# Mutating a nanobody against a DUF4440 protein

The target was a DUF4440 domain-containing protein from Actinomycetes, and the binder was a nanobody.

Target sequence: MIPAPEPRIIREIEDHHAVLERWLGTVADPALLTEFIGAHTADFSLVTTDGHVVSGDQLADSLRGAGGAVPGLRVVITAVEVQIATAEVAIARFTETHHTETGTGSGVRVVTAVLIPAPAARNGLRWRSVHETLRTD

Starting nanobody: QVQLVESGGGMVQPGGSLRLSCAASGFTFSIYKMSWVRRAPGKGPEWVSTIWRFAGITNYADSVKGRFTISRDNAKNTLYLQMNSLKPEDTALYYCAAELLFVNLTHWGQGTQVTVSS

Predicted starting complex, target first:
Amino acid sequence: MIPAPEPRIIREIEDHHAVLERWLGTVADPALLTEFIGAHTADFSLVTTDGHVVSGDQLADSLRGAGGAVPGLRVVITAVEVQIATAEVAIARFTETHHTETGTGSGVRVVTAVLIPAPAARNGLRWRSVHETLRTD
Amino acid sequence: QVQLVESGGGMVQPGGSLRLSCAASGFTFSIYKMSWVRRAPGKGPEWVSTIWRFAGITNYADSVKGRFTISRDNAKNTLYLQMNSLKPEDTALYYCAAELLFVNLTHWGQGTQVTVSS
Repeated sequence: MIPAPEPRIIREIEDHHAVLERWLGTVADPALLTEFIGAHTADFSLVTTDGHVVSGDQLADSLRGAGGAVPGLRVVITAVEVQIATAEVAIARFTETHHTETGTGSGVRVVTAVLIPAPAARNGLRWRSVHETLRTD
Repeated sequence: QVQLVESGGGMVQPGGSLRLSCAASGFTFSIYKMSWVRRAPGKGPEWVSTIWRFAGITNYADSVKGRFTISRDNAKNTLYLQMNSLKPEDTALYYCAAELLFVNLTHWGQGTQVTVSS
């Protein structure tokens, strides 16, 4: 196996958040939630901005019923840096901000993501781990 | 219009108890992560406790662990904070806050005053 190319890693980061954006912001289509959850590995975990560790099942529970809950949501991904890309793993850092119909969400998320090669996945990658911090400055 | 309205504050002696409520309207309460945050006189905001939409995930500041209990009733769109063994340092304006896991958008209430004094 060869390392995932940087453009494909960047595309997966963008596609993943585009699905989330559509689920929360514009369309309550259950297929979007299924697509979002299916992009993660079975042992996925997330460290939230308040330091709480959340499993993939808990993540799915938090999103269930949330379709269309944030009308006009835009999720903006910037400053993507692919730090490691091997045949077994990709590690990237990026910045995430939110805009809604009523204004800009407060703060900036700085995110480290671990992605695993998965040939059947939409960009050949699945999400293994996400660690988010909130920078308010 | 989104509203969070806190109630149940008041004056209490050290060692006493209070139960705060936060009534929510104008949004889908059951999908939000809910928090209590307090602001003591002359101080910045201090996070107190958080509860996820499911009751399986709660977290507390060290200063309140074992004394305070956060809970929610999704059918009544209400968040609660049971405060036991109150101390003078718990004196503060207590706010509830609602936030989605994936969106930096926080709804705030106006606060309810808790005063612990002898």

The site spanned the target's helices (L24, S62, L63), strands (T48, H52, V54, H98, R109) and loops (D50, A66). All three of the nanobody's binding loops, CDR1, CDR2 and CDR3, touched it.

Every structure and binding outcome here was computed rather than measured. Each variant was built on and compared with the working design, meaning the best design up to that point.

## L101F and L105E

Together, L101F and L105E left the nanobody's predicted hold on the target tighter than at the start. In CDR3, L101 had rested against target T48, whereas the larger phenylalanine also reached target L46, V54, L59 and S62, a mostly hydrophobic patch.

L105 had only grazed target V70. Glutamate found polar partners, hydrogen bonding to target T102 and the backbone of G103. Elsewhere, binder R53 lost its hydrogen bonds to the target backbone. This variant alone could not divide the credit, and both mutations entered the working design.

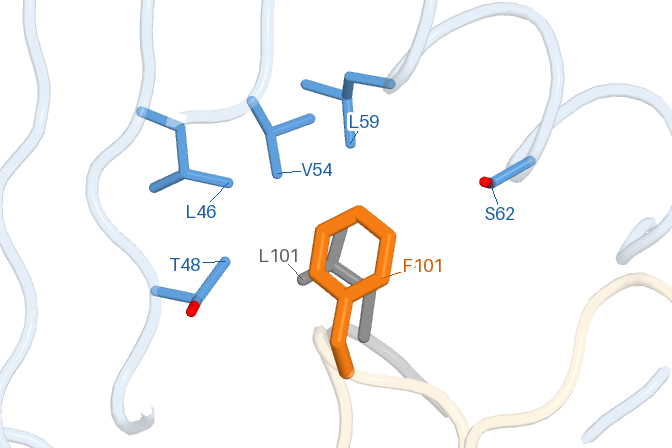
L101F, with the old side chain in gray, the new one in orange, and target L46, T48, V54, L59 and S62 in blue. The close-ups each come from a single predicted structure, whose polar contacts are dashed; the text counts only contacts that most of the models share.

## F101P and F102L

For this nanobody, F101P with F102L greatly hindered predicted binding. Proline, which has no backbone NH to donate, lost the hydrogen bond to target R109 and nearly all of F101's packing. Binder F102 had lain against target L24, S62, L63 and A66, while leucine shifted to L20, F36, L46 and L59. Either change could have been responsible.

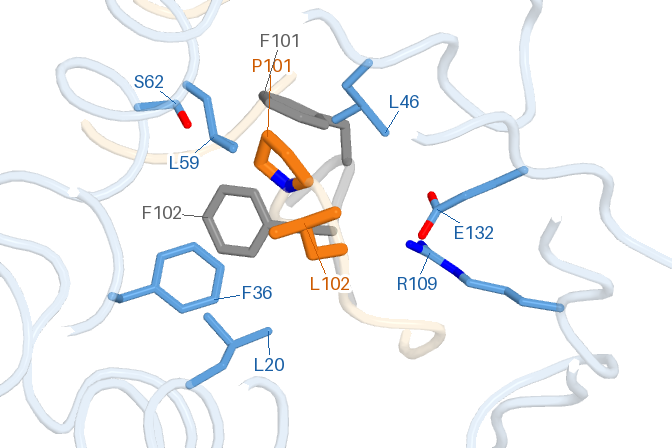
F101P and F102L beside target L20, F36, L46, L59, S62 and R109.

## I31L

As far as modelled binding went, I31L was strongly detrimental. In CDR1, isoleucine had touched target G65 and A66, but leucine kept only A66, and binder F102 lost its own contact with that alanine. Since the two side chains are isomers, shape probably mattered: isoleucine branches nearer the backbone, which may suit a surface of small residues.

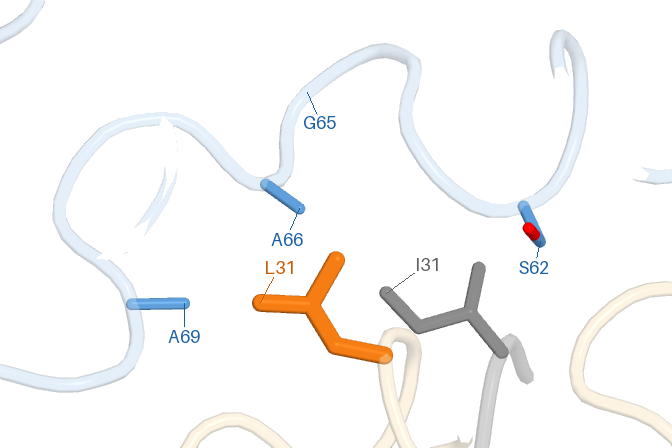
I31L near target S62, G65, A66 and A69.

## F101V

For F101V, computed binding was far lower. Valine kept the contact with target T48 and the backbone hydrogen bond to target R109, but gave up the rest of the patch. Although hydrophobic, it was apparently too short to stand in for the ring.

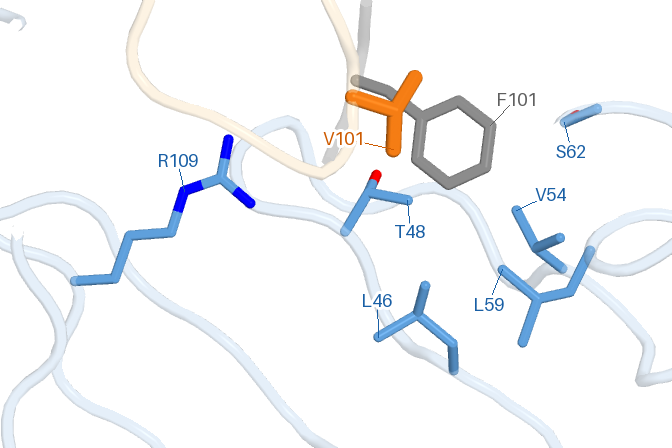
F101V with target L46, T48, V54, L59, S62 and R109.

## F101L

Under F101L, predicted binding was much worse. The nanobody could not be placed reliably, so there were no new contacts to interpret. Because this variant restored the starting leucine while keeping binder E105, it isolated position 101 and indicated that the phenylalanine mattered in its own right.

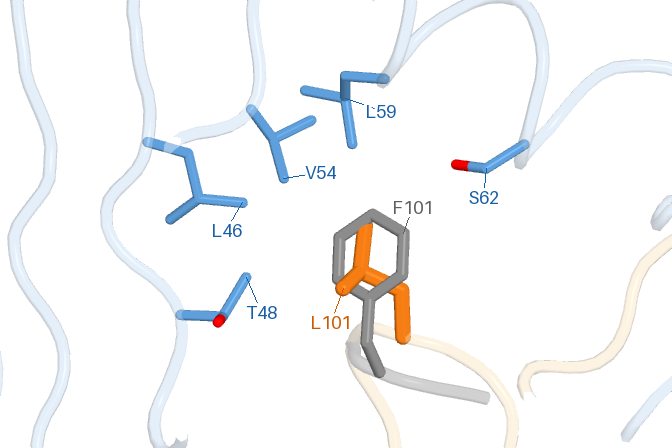
F101L alongside target L46, T48, V54, L59 and S62.

## W52Y and F102L

If W52Y and F102L went ahead, the working design was expected to remain the better binder. In CDR2, W52 had packed against target T48, D50 and H52 and hydrogen bonded to H52. Tyrosine bonded to T48 and D50 instead and no longer packed against T48.

Leucine at binder position 102 kept target L63 but exchanged L24, S62 and A66 for L20 and L59. The new hydrogen bonds apparently did not repay the altered packing, though neither mutation could be blamed alone.

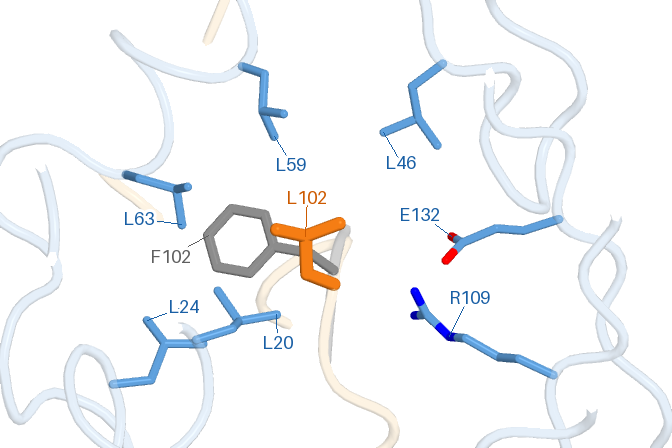
F102L among target L20, L24, L46, L59 and L63.

## L100I

L100I left the modelled hold on the target far looser than the working design's. In CDR3, L100 had merely brushed target A69 and V70, and the isoleucine variant yielded no trustworthy complex. Such faint contacts did not explain so large a loss.

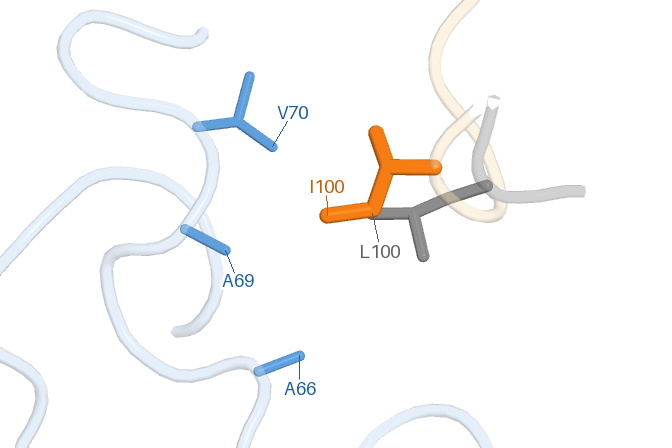
L100I near target A66, A69 and V70.

## L100F

For this binder, L100F was predicted to hinder binding severely. The ring gained packing against target L24 and V70, but binder I31 lost target G65, and binder K33 and W52 stopped packing against target D50. With both an isomer and a larger residue faring badly, leucine may have been supporting the shape of CDR3.

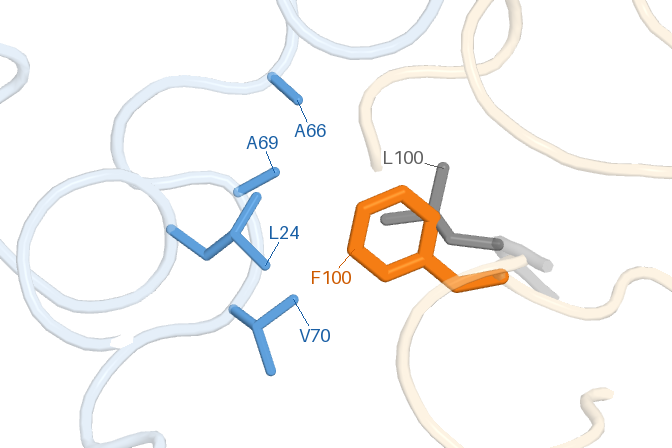
L100F with target L24, A66, A69 and V70.

## L100Y and E105L

As far as predicted binding went, L100Y with E105L was highly detrimental. Both new side chains settled against target V70, and leucine could not make glutamate's hydrogen bonds to target T102 and G103. Since a ring at binder position 100 had already been costly alone, this pair did not establish what E105 was worth.

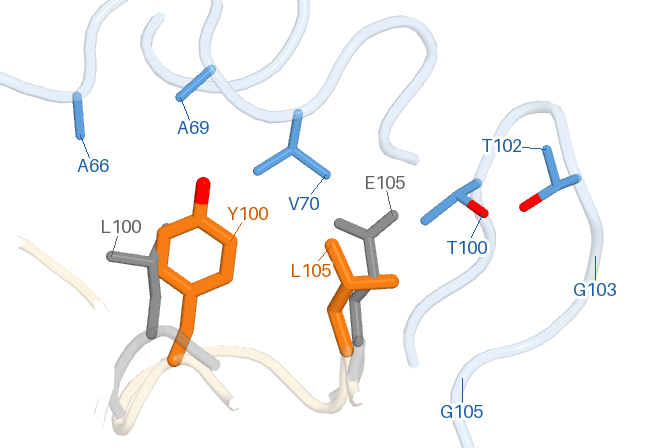
L100Y and E105L beside target V70, T100, T102 and G103.

## W52N and F102T

For W52N with F102T, expected binding was much lower. Asparagine held no lasting contact where tryptophan had covered target T48, D50 and H52. Threonine made backbone hydrogen bonds to target H98 and R109 but replaced none of phenylalanine's packing. Exchanging two aromatics for small polar residues probably left too much surface uncovered.

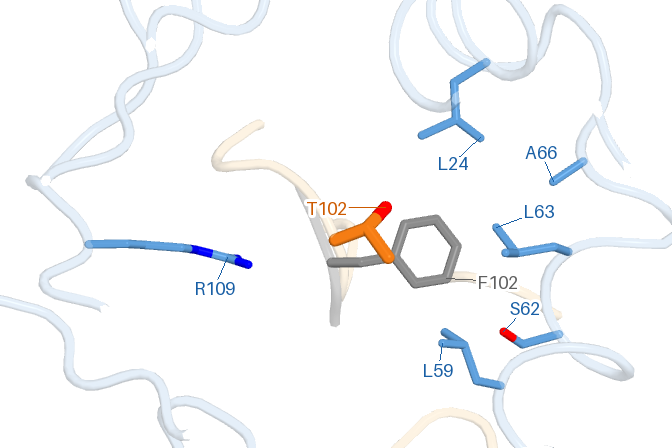
F102T with target L24, L59, S62, L63, A66 and R109.

## F102M

Under F102M, computed binding was far worse. Methionine left target L24, S62, L63 and A66 for L20, F36 and L59. This mutation isolated position 102 and suggested that hydrophobicity alone was insufficient. A flat ring seemed to suit the spot, as no replacement tried reached target L24 or A66.

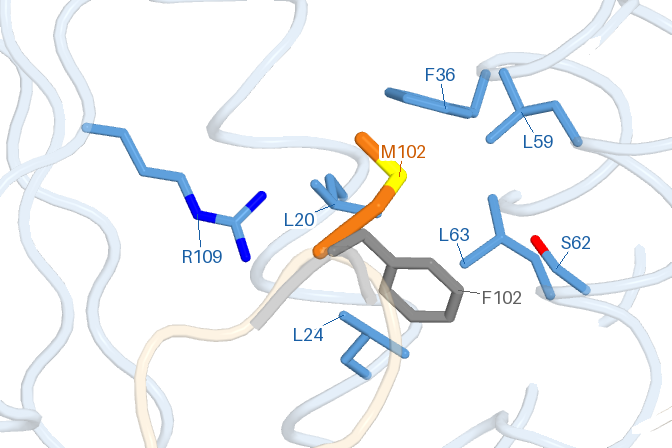
F102M among target L20, L24, F36, L59, S62 and L63.

## F54S

With F54S in place, the variant was predicted to fall short of the working design. The CDR2 phenylalanine had leaned on target Q58, while serine found no consistent partner. Binder R53 regained hydrogen bonds to the target backbone, but binder W52 lost its bond to target H52. The ring may have helped to seat this loop.

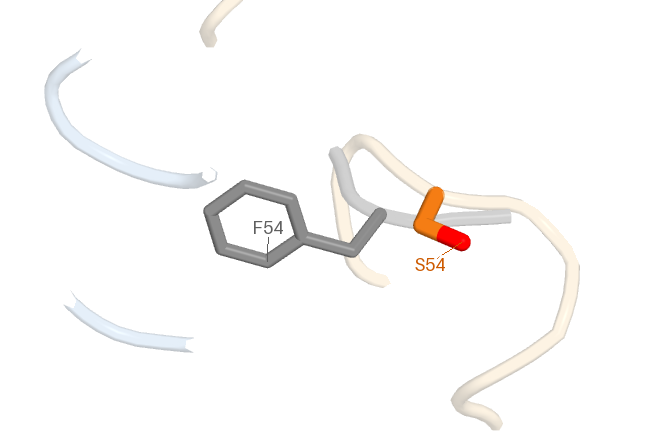
F54S, with the old binder laid onto the new pose and no target residue close enough to draw.

## T28S and F54N

T28S with F54N left the predicted grip on the target looser. In CDR1, serine lost threonine's faint touch on target G65. Asparagine gave up the packing against target Q58 and only skimmed target D61. This agreed with a preference for a ring at binder position 54, although T28S may have contributed.

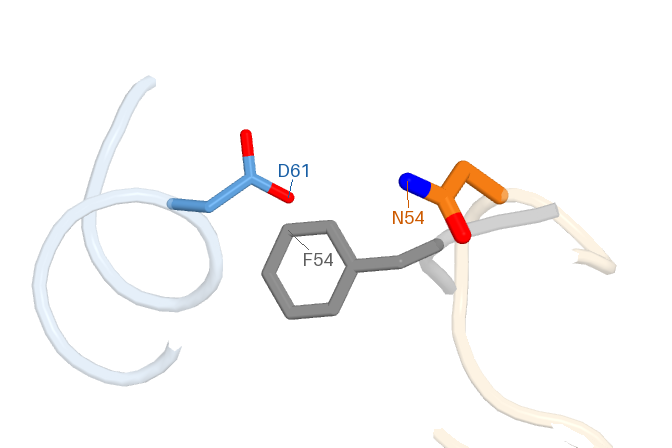
F54N near target D61, with the old binder laid onto the new pose.

## I57E

For this nanobody, I57E helped modelled binding. The CDR2 isoleucine had simply rested against target H52. Glutamate preserved that packing and added a hydrogen bond to the histidine, whose ring NH is a natural partner for a carboxylate and a plausible source of the gain. Binder T28 also bonded to the backbone of target G65. I57E joined the working design.

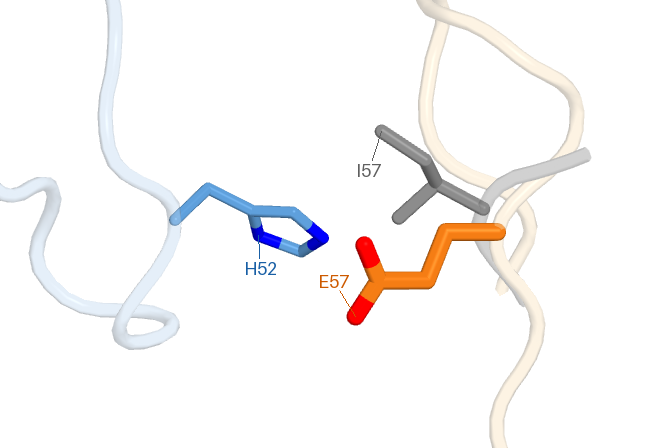
I57E beside target H52.

## R53P

As far as computed binding went, R53P was beneficial. Arginine had made a salt bridge with target D61 and a hydrogen bond to target S62, whereas proline scarcely reached S62. Binder E57 gained a hydrogen bond to target Q58, while binder T28 lost its bond to target G65.

The contacts alone did not account for the improvement. Proline restricts the backbone and may have held CDR2 in a favorable shape. R53P was carried forward.

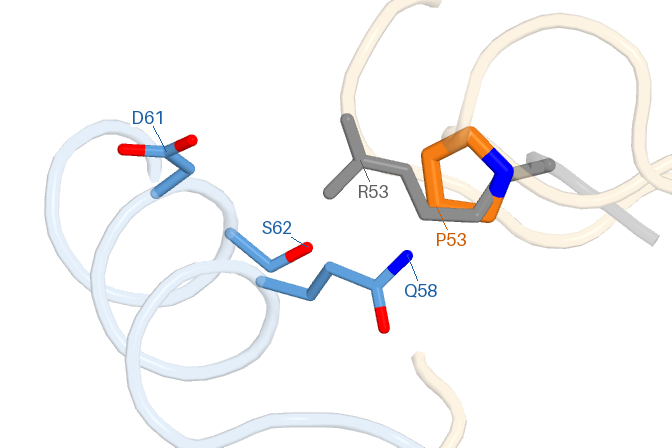
R53P with target Q58, D61 and S62.

## W52Y and F102L alongside E57 and P53

For W52Y with F102L on the updated working design, predicted binding was far lower. Tyrosine hydrogen bonded to target D50 but lost target T48. Leucine touched target L59 and L63 while giving up L24, S62 and A66. Lost aromatic packing was again a likely cause, and the pair was not kept.

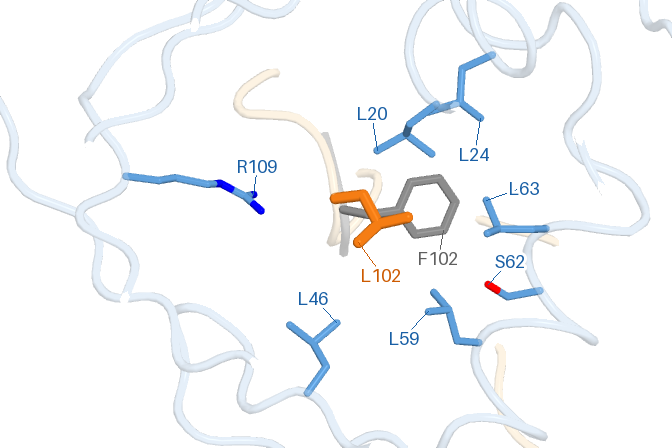
F102L among target L20, L24, L59, S62, L63 and R109.

## The best design

The best design carried R53P, I57E, L101F and L105E. It was predicted to bind far better than the starting nanobody, and its interface was modelled with confidence.

Final sequence: QVQLVESGGGMVQPGGSLRLSCAASGFTFSIYKMSWVRRAPGKGPEWVSTIWPFAGETNYADSVKGRFTISRDNAKNTLYLQMNSLKPEDTALYYCAAELFFVNETHWGQGTQVTVSS

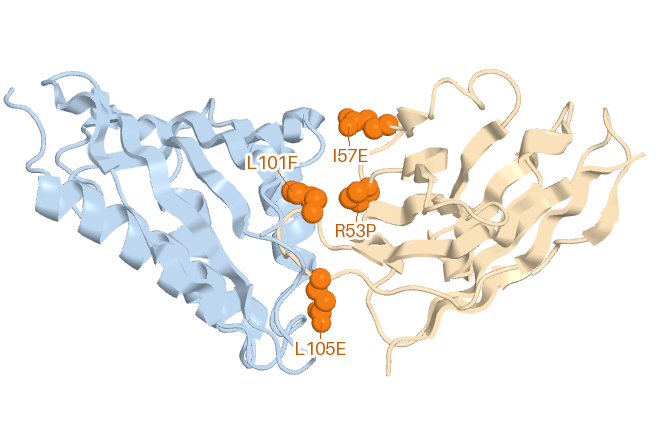
The whole final complex, with the target in pale blue, the binder in pale orange and the side chains that differ from the start as orange spheres.

## What this target wants from a binder

The predictions favored an aromatic core. Binder F101 covered the patch around target L46, V54 and L59, and binder F102 spanned target L24, S62, L63 and A66, with single mutations supporting both rings. Binder W52 covered target T48, D50 and H52, although it was never changed alone. Nearby, the models preferred isoleucine at binder position 31, against target G65 and A66, and phenylalanine at 54, against target Q58.

Around this core, they favored polar side chains with specific partners. Binder E57 bonded to target H52 and Q58, and binder E105, never tested in isolation, to target T100 and T102. Binder K33 paired with target D50, and binder N104 bonded to target H98, G107 and R109, though neither was varied. Proline at binder position 53 and leucine at 100 were preferred despite little contact, perhaps for loop shape.

The predictions argued against shrinking the binder's aromatics, placing a ring at position 100, or treating leucine and isoleucine as interchangeable. Extra hydrogen bonds did not rescue variants that gave up aromatic packing.